The binder covers an arginine-rich surface of bacterial S-adenosylhomocysteine hydrolase, made up of helices near the start of the chain, a strand leading into a histidine-bearing loop, and loops near the chain's end.

Target sequence: MIRSVTMRRGEIVLRSDFEQMGSQSQISRIFSDFVKEGRLVRLGHGVFAKARISSLTGKPVPREPLEVLAEETLRRLHIDAQPGQAQRDYASGKSTQVPVQSTFNTGCRRISRKLILGNHTIRYENNYRARS

Starting minibinder, 94 residues: SPKPPFIFDFTPADLGFPEDLKEVKEDIENQAKDAEEWIKDAEKKGGGKKDVKEGKKEVKKAIKILNKGLKENKDPKNRKIIIKMIKRLQKVLN

A model of the two together, with the target as the first chain:
């Protein structure tokens, strides 16, 4: 199990990928230990990123920015998502203003799960038609 | 027919880790409010019987995951929290 956590492709490690490799308590303990050891950084419930030691702070940090990690997370959770409108406008040249907050459009779904790294958070927008 | 806008994306293993259980509880409370609202609207509109069925199916899936986690969780405090979440979601089905 330990080698499987670090050998898998991508930067995101989901606790659910390991459900069949042990009991809930065994899996929970292993992920807790990996976070304590600085091998993983927790982003939210059941969602972890592979970590490295920051040369600036000496603390574990992910190897990719939160926006990249969030894209992989949503894809792995089968949540159809694309960059938010601000991100798309910047990428296409409609706007020269770099987006401050990473936002994902989740289509007709209203997503509320947390993806957090320090003071940085992922925000969601959606095309879900309101009742009113 | 549109799919329900709410999603329950936790697993049984998420229920055995304290910070994850706390976040799952918060997510369930938010998504249950959305589910109640969406299902009630579908019931009122008359043409929404298929949507009601789809919405309740997603809630039933979440309850199944909670029951699986409850069977494996031995901490009495965590078990009480999981039971409360099951009851919250069962209220959506009524």
């Amino acid at each position: 199990m330990i080698r499987s956590v670090t050998m898998r492709r991508g930067e995101i490690v989901l606790r659910s990928d390991f459900e069949q490799m042990g009991s809930q308590s065994q899996i929970s303990r292993i992920f807790s230990d990996f976070v304590k050891e600085g091998r993983l950084v927790r982003l939210g419930h059941g969602v972890f990123a592979k970590a490295r030691i920051s040369s600036l702070t000496g603390k574990p940090v992910p190897r990719e920015p939160l926006e990249v990690l969030a894209e992989e997370t949503l894809r792995r959770l089968h949540i159809d998502a694309q960059p938010g409108q601000a991100q798309r406008d910047y990428a296409s040249g409609k706007s020269t203003q770099v987006p401050v907050q990473s936002t994902f459009n989740t289509g007709c779904r209203r997503i509320s799960r947390k993806l957090i790294l320090g003071n940085h958070t992922i925000r969601y927008e959606n095309n879900y038609r309101a009742r009113s | 027919s549109p799919k329900p806008p709410f999603i329950f994306d936790f697993t049984p293993a998420d229920l055995g880790f304290p910070e994850d259980l706390k976040e799952v509880k918060e997510d369930i409370e938010n998504q249950a409010k959305d589910a109640e609202e969406w299902i009630k609207d579908a019931e009122k509109k008359g043409g929404g019987k298929k949507d009601v069925k789809e919405g309740k199916k997603e809630v039933k899936k979440a309850i199944k995951i909670l029951n699986k986690g409850l069977k494996e969780n031995k901490d009495p405090k965590n078990r009480k929290i999981i039971i409360k979440m099951i009851k919250r979601l069962q209220k959506v089905l009524n």

Every structure and every effect on binding described here comes from computation, not experiment. Each candidate is compared with its parent, the best design so far, and substitutions are always in the binder.

## Candidate 1

Is predicted binding gained or reduced with Lys3Asp and Glu37Arg? Greatly reduced. Loop residue Lys3 only grazes target Arg109, while Glu37 in helix 2 forms a salt bridge with target Arg110. The variant cannot be placed reliably, plausibly because Arg37 turns attraction into repulsion.

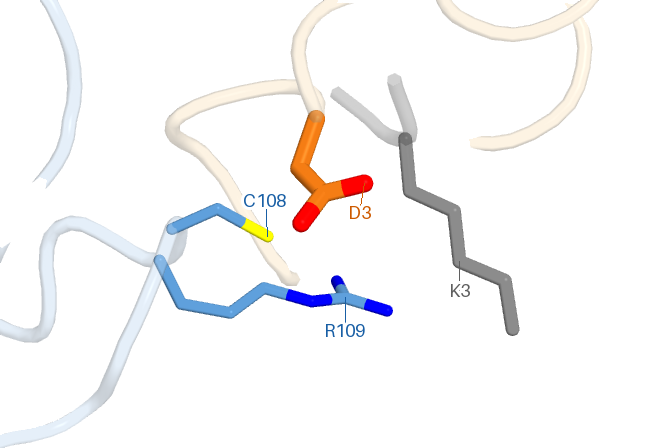
Lys3Asp laid onto the parent's pose, with the old side chain gray, the new orange, and target Cys108 and Arg109 blue. These views use one predicted model apiece and draw its polar contacts as dashes; the description keeps to bonds found in a majority of the models.

## Candidate 2

Do Glu23Asp, Asp34Glu and Gly69Leu compromise modelled recognition of the target? Yes, severely. In helix 2, Glu23 pairs with target Arg42 and Asp34 with target Arg110; in helix 3, Gly69's backbone hydrogen-bonds to target Gln24. Charge is conserved, so altered reach or leucine's bulk may explain why no dependable complex emerges.

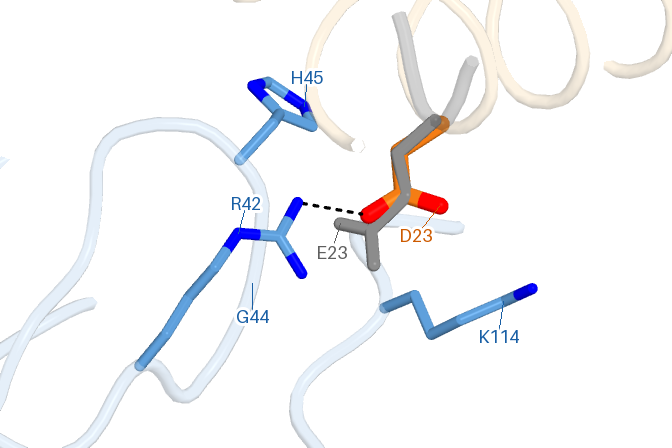
Glu23Asp beside target Arg42, His45 and Lys114.

## Candidate 3

Do Glu23Asp and Asp41Glu reduce the binder's predicted affinity? Yes, they reduce it. The shorter Asp23 keeps the salt bridge to target Arg42 and adds one to Lys114, but loses the hydrogen bond to the target's His45 backbone. Further along helix 2, Glu41 gives up Asp41's pairing with target Arg131. These losses apparently outweigh the gains.

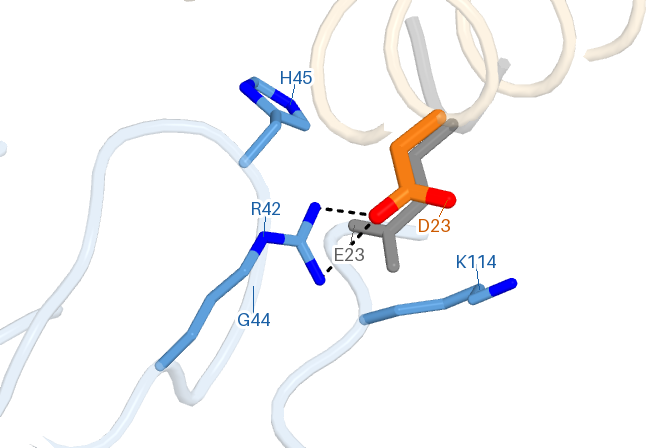
Glu23Asp with target Arg42, Gly44, His45 and Lys114.

## Candidate 4

True or false: the Val24Gln, Asp41Gln, Glu72Tyr variant is predicted to bind less tightly than the parent. True, far less tightly. The parent's Val24 rests against target His45, Asp41 pairs with target Arg131, and Glu72 in helix 3 hydrogen-bonds to target Gln24. Disturbing these separate sites together may be why no convincing arrangement remains.

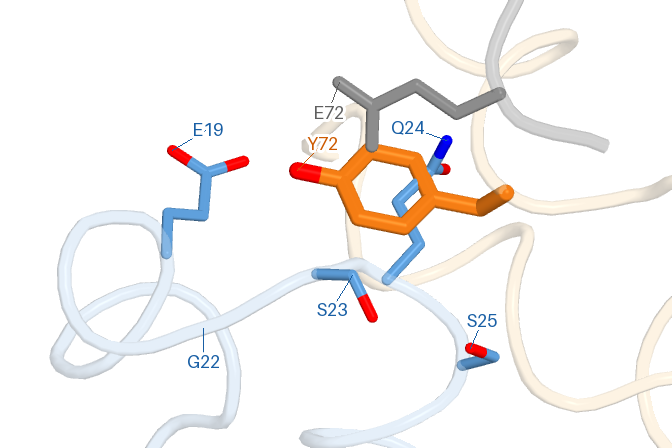
Glu72Tyr laid onto the parent's pose near target Gln24 and Ser25.

## Candidate 5

Are Glu23Asp and Glu37Lys expected to increase affinity? No; a large decrease is expected. The acid facing target Arg42 is shortened, and the one paired with target Arg110 becomes positive. Repulsion at position 37 would also fit candidate 1, though neither variant isolates it or docks reliably.

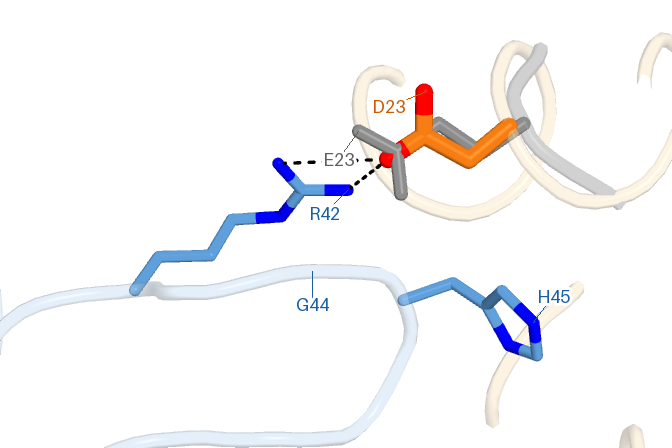
Glu23Asp near target Arg42, Gly44 and His45.

## Candidate 6

Is computed binding gained or reduced with Asp14Leu, Gln31Ser and Asn73Ser? Sharply reduced. Asp14 in helix 1 bonds with target Arg15 and His45, which leucine's side chain cannot do. Serine may fall short of the target's Arg110 backbone, which Gln31 reaches from helix 2. Loop residue Asn73 has little contact to lose.

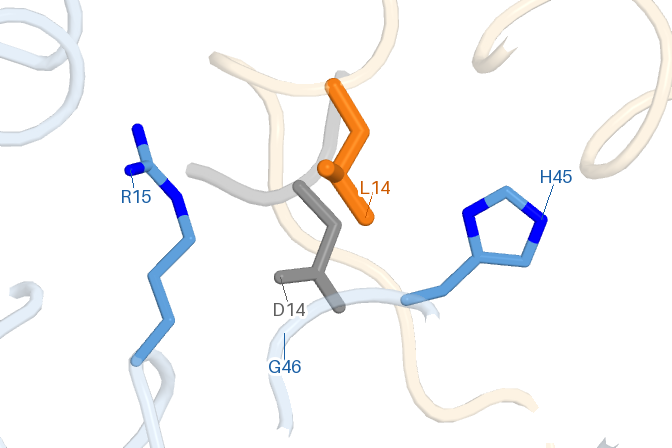
Asp14Leu beside target Arg15 and His45.

## Candidate 7

Do Pro5Gln and Glu72Leu compromise predicted recognition? Yes, it is compromised. Loop residue Pro5 lies against target Tyr128 and bonds backbone to backbone with Arg110; Gln5 instead touches target Cys108. Leu72 loses hold of target Gln24. The binder shifts, and its Asp9 separates from target Arg113, suggesting that the replaced residues help position it.

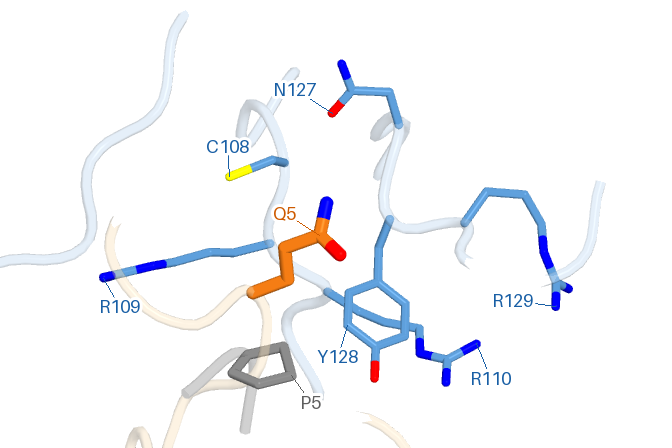
Pro5Gln among target Cys108, Arg110 and Tyr128.

## Candidate 8

Do Pro12Thr, Asn30His and Glu72Thr reduce computed affinity? Yes, substantially. Pro12 in helix 1 and Asn30 in helix 2 merely brush the target, whereas Glu72 hydrogen-bonds to target Gln24. Threonine may not reach that far, but these contacts alone hardly explain so large a drop.

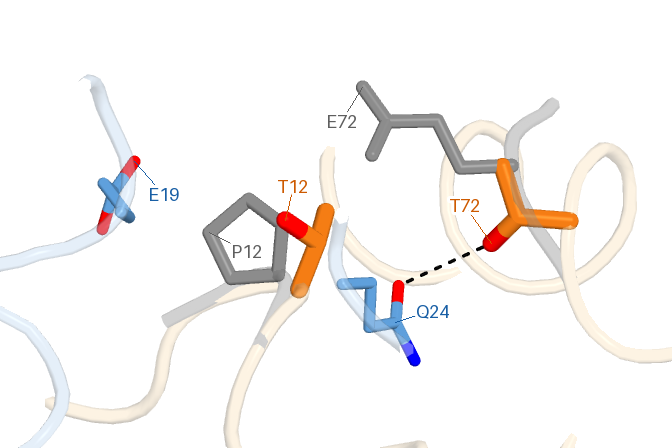
Glu72Thr and Pro12Thr near target Glu19 and Gln24.

## Candidate 9

True or false: the Asp9Ser, Thr11Lys, Ala13Glu variant binds less tightly than the parent in the model. True, by a wide margin. Serine cannot keep Asp9's salt bridge to target Arg113. Long, charged side chains also arrive where Thr11 meets target Ser16 and Ala13 meets target Arg15, possibly crowding the start of helix 1.

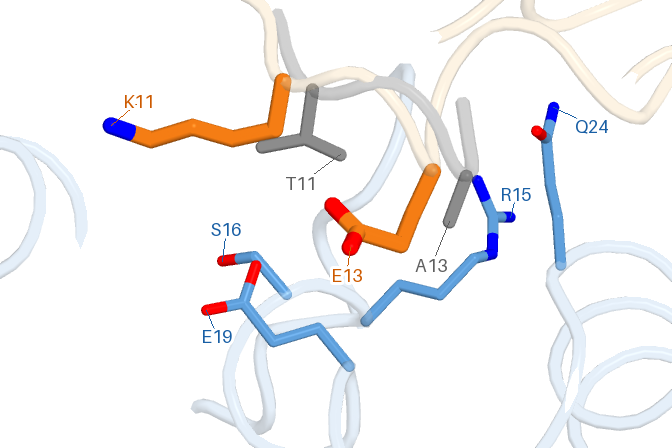
Ala13Glu and Thr11Lys beside target Arg15 and Ser16.

## Candidate 10

Are Phe10Leu, Thr11Asn and Ala13Trp expected to increase affinity? No; a steep decrease is expected. Loop residue Phe10 scarcely contacts target His45, and Thr11 leans on target Ser16. Ala13 sits close enough for its backbone to hydrogen-bond with target Gln24 and Ser28, so tryptophan probably lacks room.

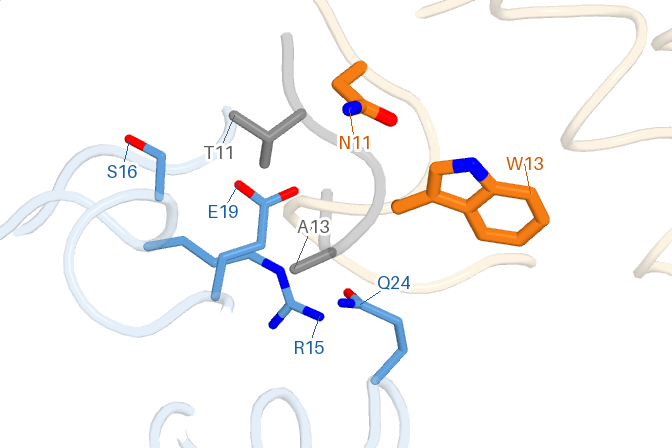
Ala13Trp and Thr11Asn near target Arg15, Ser16 and Gln24.

## Candidate 11

Is predicted binding gained or reduced with Leu15Phe, Glu23Arg and Val24Ile? Much reduced. Leu15 in helix 1 is peripheral, and Val24 touches target His45; both grow larger. The likelier problem is Arg23, which puts positive charge where glutamate pairs with target Arg42.

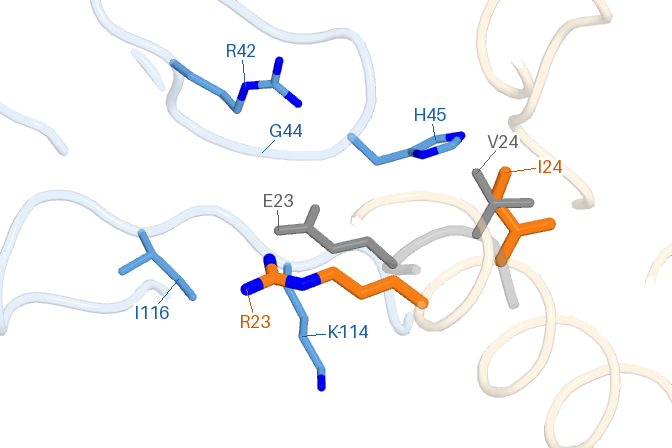
Glu23Arg and Val24Ile beside target Arg42, His45 and Lys114.

## Candidate 12

Do Glu23Trp and Gln31Tyr compromise modelled recognition? Yes, badly. Glu23 and Gln31 hydrogen-bond to the target backbone at His45 and Arg110, respectively. Bulky rings are unlikely to reproduce that geometry, and tryptophan also forfeits the salt bridge to target Arg42.

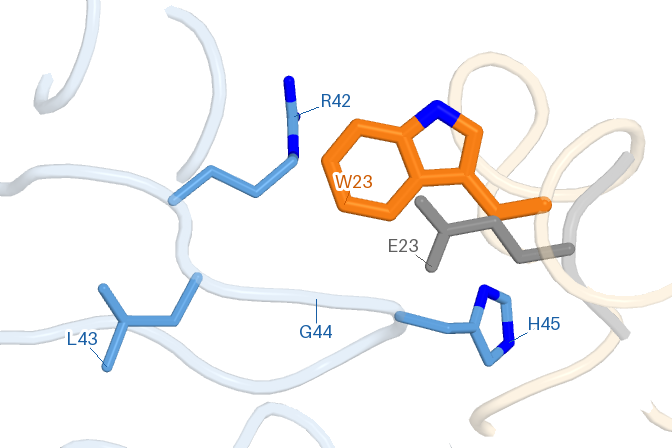
Glu23Trp near target Arg42 and His45.

## Candidate 13

Do Thr11Asp and Phe17Asp reduce predicted affinity? No, they raise it. Asp11 rests on target Ser16 just as threonine does. In the loop after helix 1, Phe17 lies against target Ser28 and Ser32, whereas Asp17 hydrogen-bonds to Ser28 and forms a salt bridge with target Arg15. An acid seems better suited to this polar patch, although binder Asp14 loses its own bridge to Arg15. Both substitutions carry forward into the new parent.

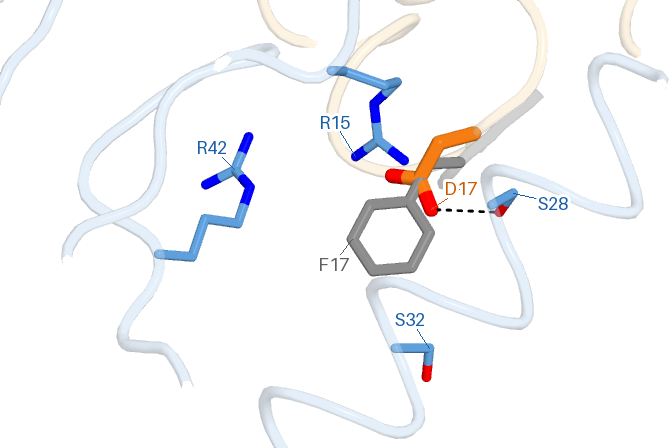
Phe17Asp among target Arg15, Ser28, Ser32 and Arg42.

## Candidate 14

True or false: the Asp20Glu, Lys45Gly variant is predicted to bind less tightly than the parent. True, much less tightly. Asp20 in helix 2 bridges target Arg15 and Arg42 and hydrogen-bonds to the Gly46 backbone, a network that a longer acid may not fit. Glycine also removes the binder loop side chain lying against target Arg131 and Ser132.

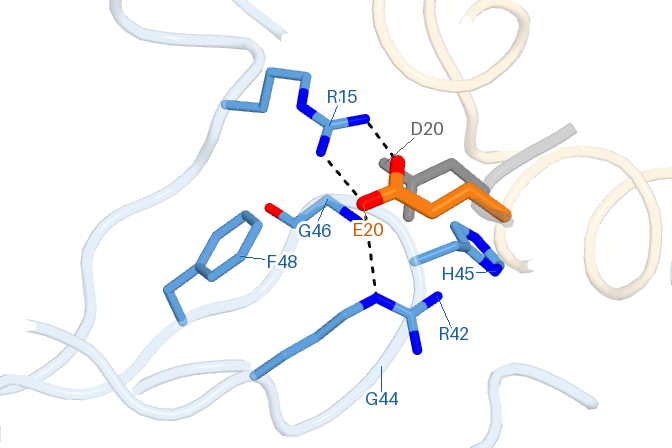
Asp20Glu among target Arg15, Arg42, His45 and Gly46.

## Candidate 15

Are Pro5Asp, Phe10Met and Lys45Ile expected to increase affinity? No; a major decrease is expected. Pro5's ring nestles against target Arg110 and Tyr128, and aspartate may loosen both that packing and the loop. Phe10 has little contact, but the change at Lys45, beside target Arg131, could share the blame.

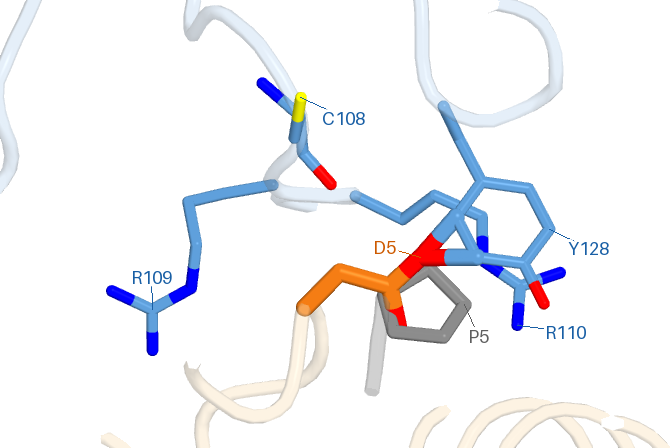
Pro5Asp beside target Arg109, Arg110 and Tyr128.

## Candidate 16

Is modelled binding gained or reduced with Asp20Tyr and Lys45Glu? Heavily reduced. Tyrosine puts a large neutral ring where Asp20 pairs with target Arg15 and Arg42. Any attraction between the new Glu45 and target Arg131 apparently cannot compensate, and the variant has no trustworthy placement.

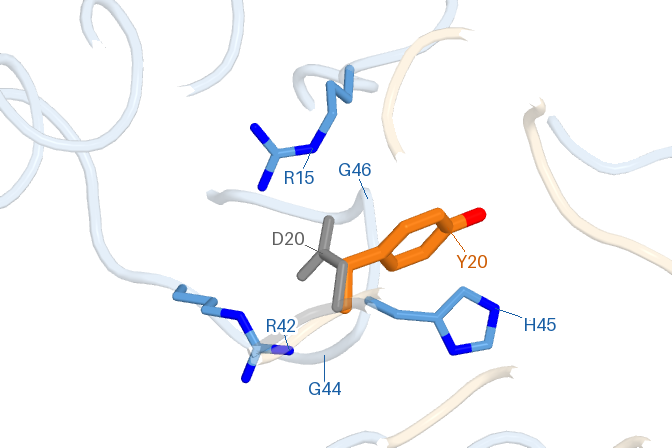
Asp20Tyr laid onto the parent's pose near target Arg15, Arg42 and His45.

## Candidate 17

Do Asp9Pro, Asp17Ala and Asp20Gly compromise predicted recognition? Yes, profoundly. They remove the acids pairing with target Arg113, Arg15 and Arg42 at these positions. Proline may also disrupt Asp9's backbone hydrogen bonds, and glycine may weaken helix 2; the effects cannot be separated.

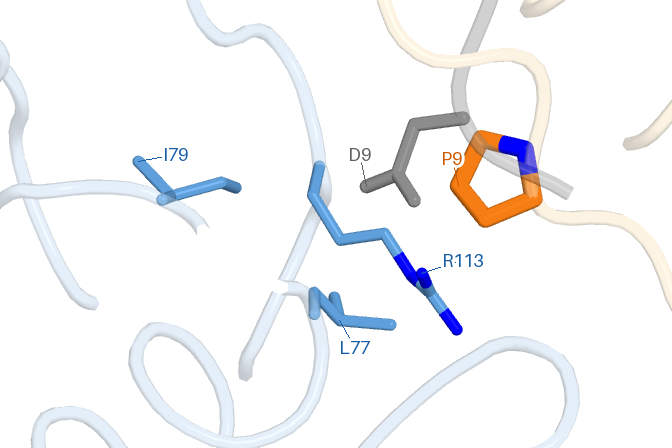
Asp9Pro near target Leu77, Ile79 and Arg113.

## Candidate 18

Do Trp38Tyr, Asp51Ala and Asn73Gln reduce computed affinity? Yes, they lower it. Trp38 in helix 2 spans target Tyr128 and Arg131, while the smaller tyrosine only skims Tyr128. Ala51 in helix 3 loses the salt bridge to target Arg131, and Gln73 loses the hydrogen bond Asn73 makes to target Gln24 in this parent. Bonds regained by binder Asp14 and Glu37 seem insufficient compensation.

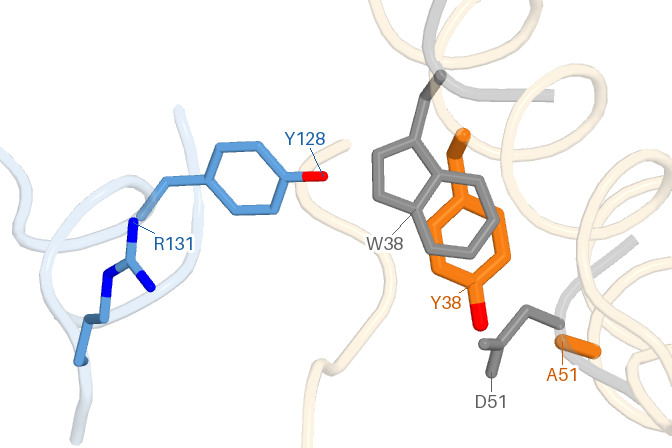
Trp38Tyr and Asp51Ala beside target Tyr128 and Arg131.

## Candidate 19

True or false: the Asp11Thr, Lys68Thr, Asn73Gln variant is predicted to bind less tightly than the parent. False; it is predicted to bind more tightly. The restored Thr11 touches target Glu19 as well as Ser16, and binder Asp14 regains its bridge to target Arg15. Yet Thr68 in helix 3 loses lysine's salt bridge to target Glu19, and Gln73 lets go of target Gln24. Removing an acid near target Glu19 may relieve repulsion, but the contacts only partly explain the gain. All three substitutions are kept.

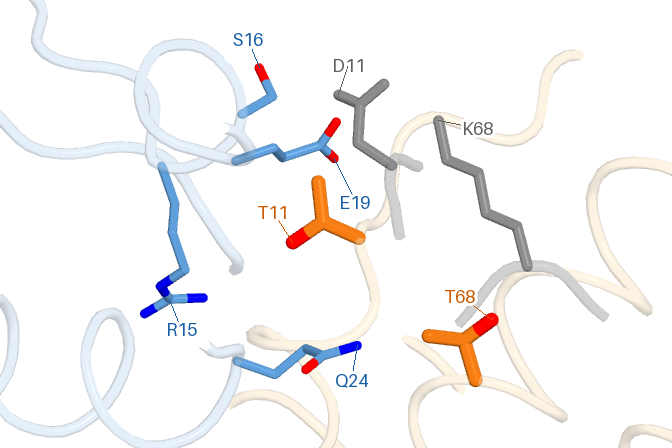
Asp11Thr and Lys68Thr near target Ser16, Glu19 and Gln24.

## What the target wants

Candidate 19 is the best design overall, with far better predicted binding than the start, from which it differs by Phe17Asp, Lys68Thr and Asn73Gln.

Final sequence: SPKPPFIFDFTPADLGDPEDLKEVKEDIENQAKDAEEWIKDAEKKGGGKKDVKEGKKEVKKAIKILNTGLKEQKDPKNRKIIIKMIKRLQKVLN

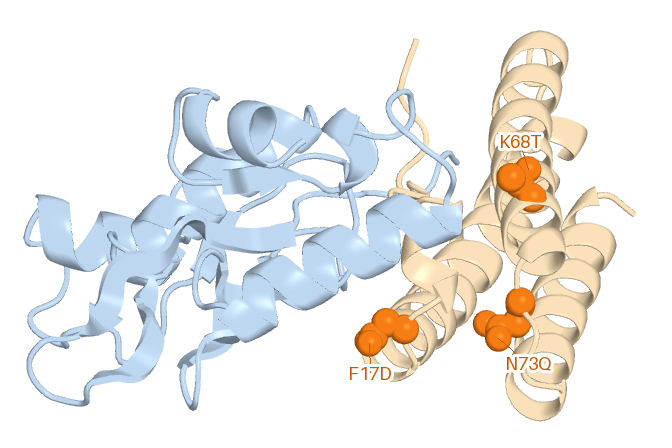
The final complex, with the target pale blue, the binder pale orange, and side chains that differ from the start as orange spheres.

The predictions favor an acidic binder face with side chains of the appropriate length. Asp14, Glu19, Asp20 and Glu23 engage the target's Arg15, Arg42 and His45 cluster, while binder Asp9, Glu26 and Asp34 pair with target Arg113, Lys114 and Arg110, respectively. Binder Asp17 arrives with a predicted gain, although its contacts do not persist in the final model.

Around these charges, the predictions favor keeping binder Pro5 and Trp38 against target Tyr128, compact Thr11 and Ala13 against target Ser16 and Arg15, Val24 on target His45, and the long polar Gln31 and Glu72 within reach of the target backbone.

They disfavor positive charge at binder positions 23 and 37, bulky rings at 13, 20 and 23, and even swapping one acid for the other at 20 and 23. Because every candidate combines substitutions, each of these preferences remains an inference.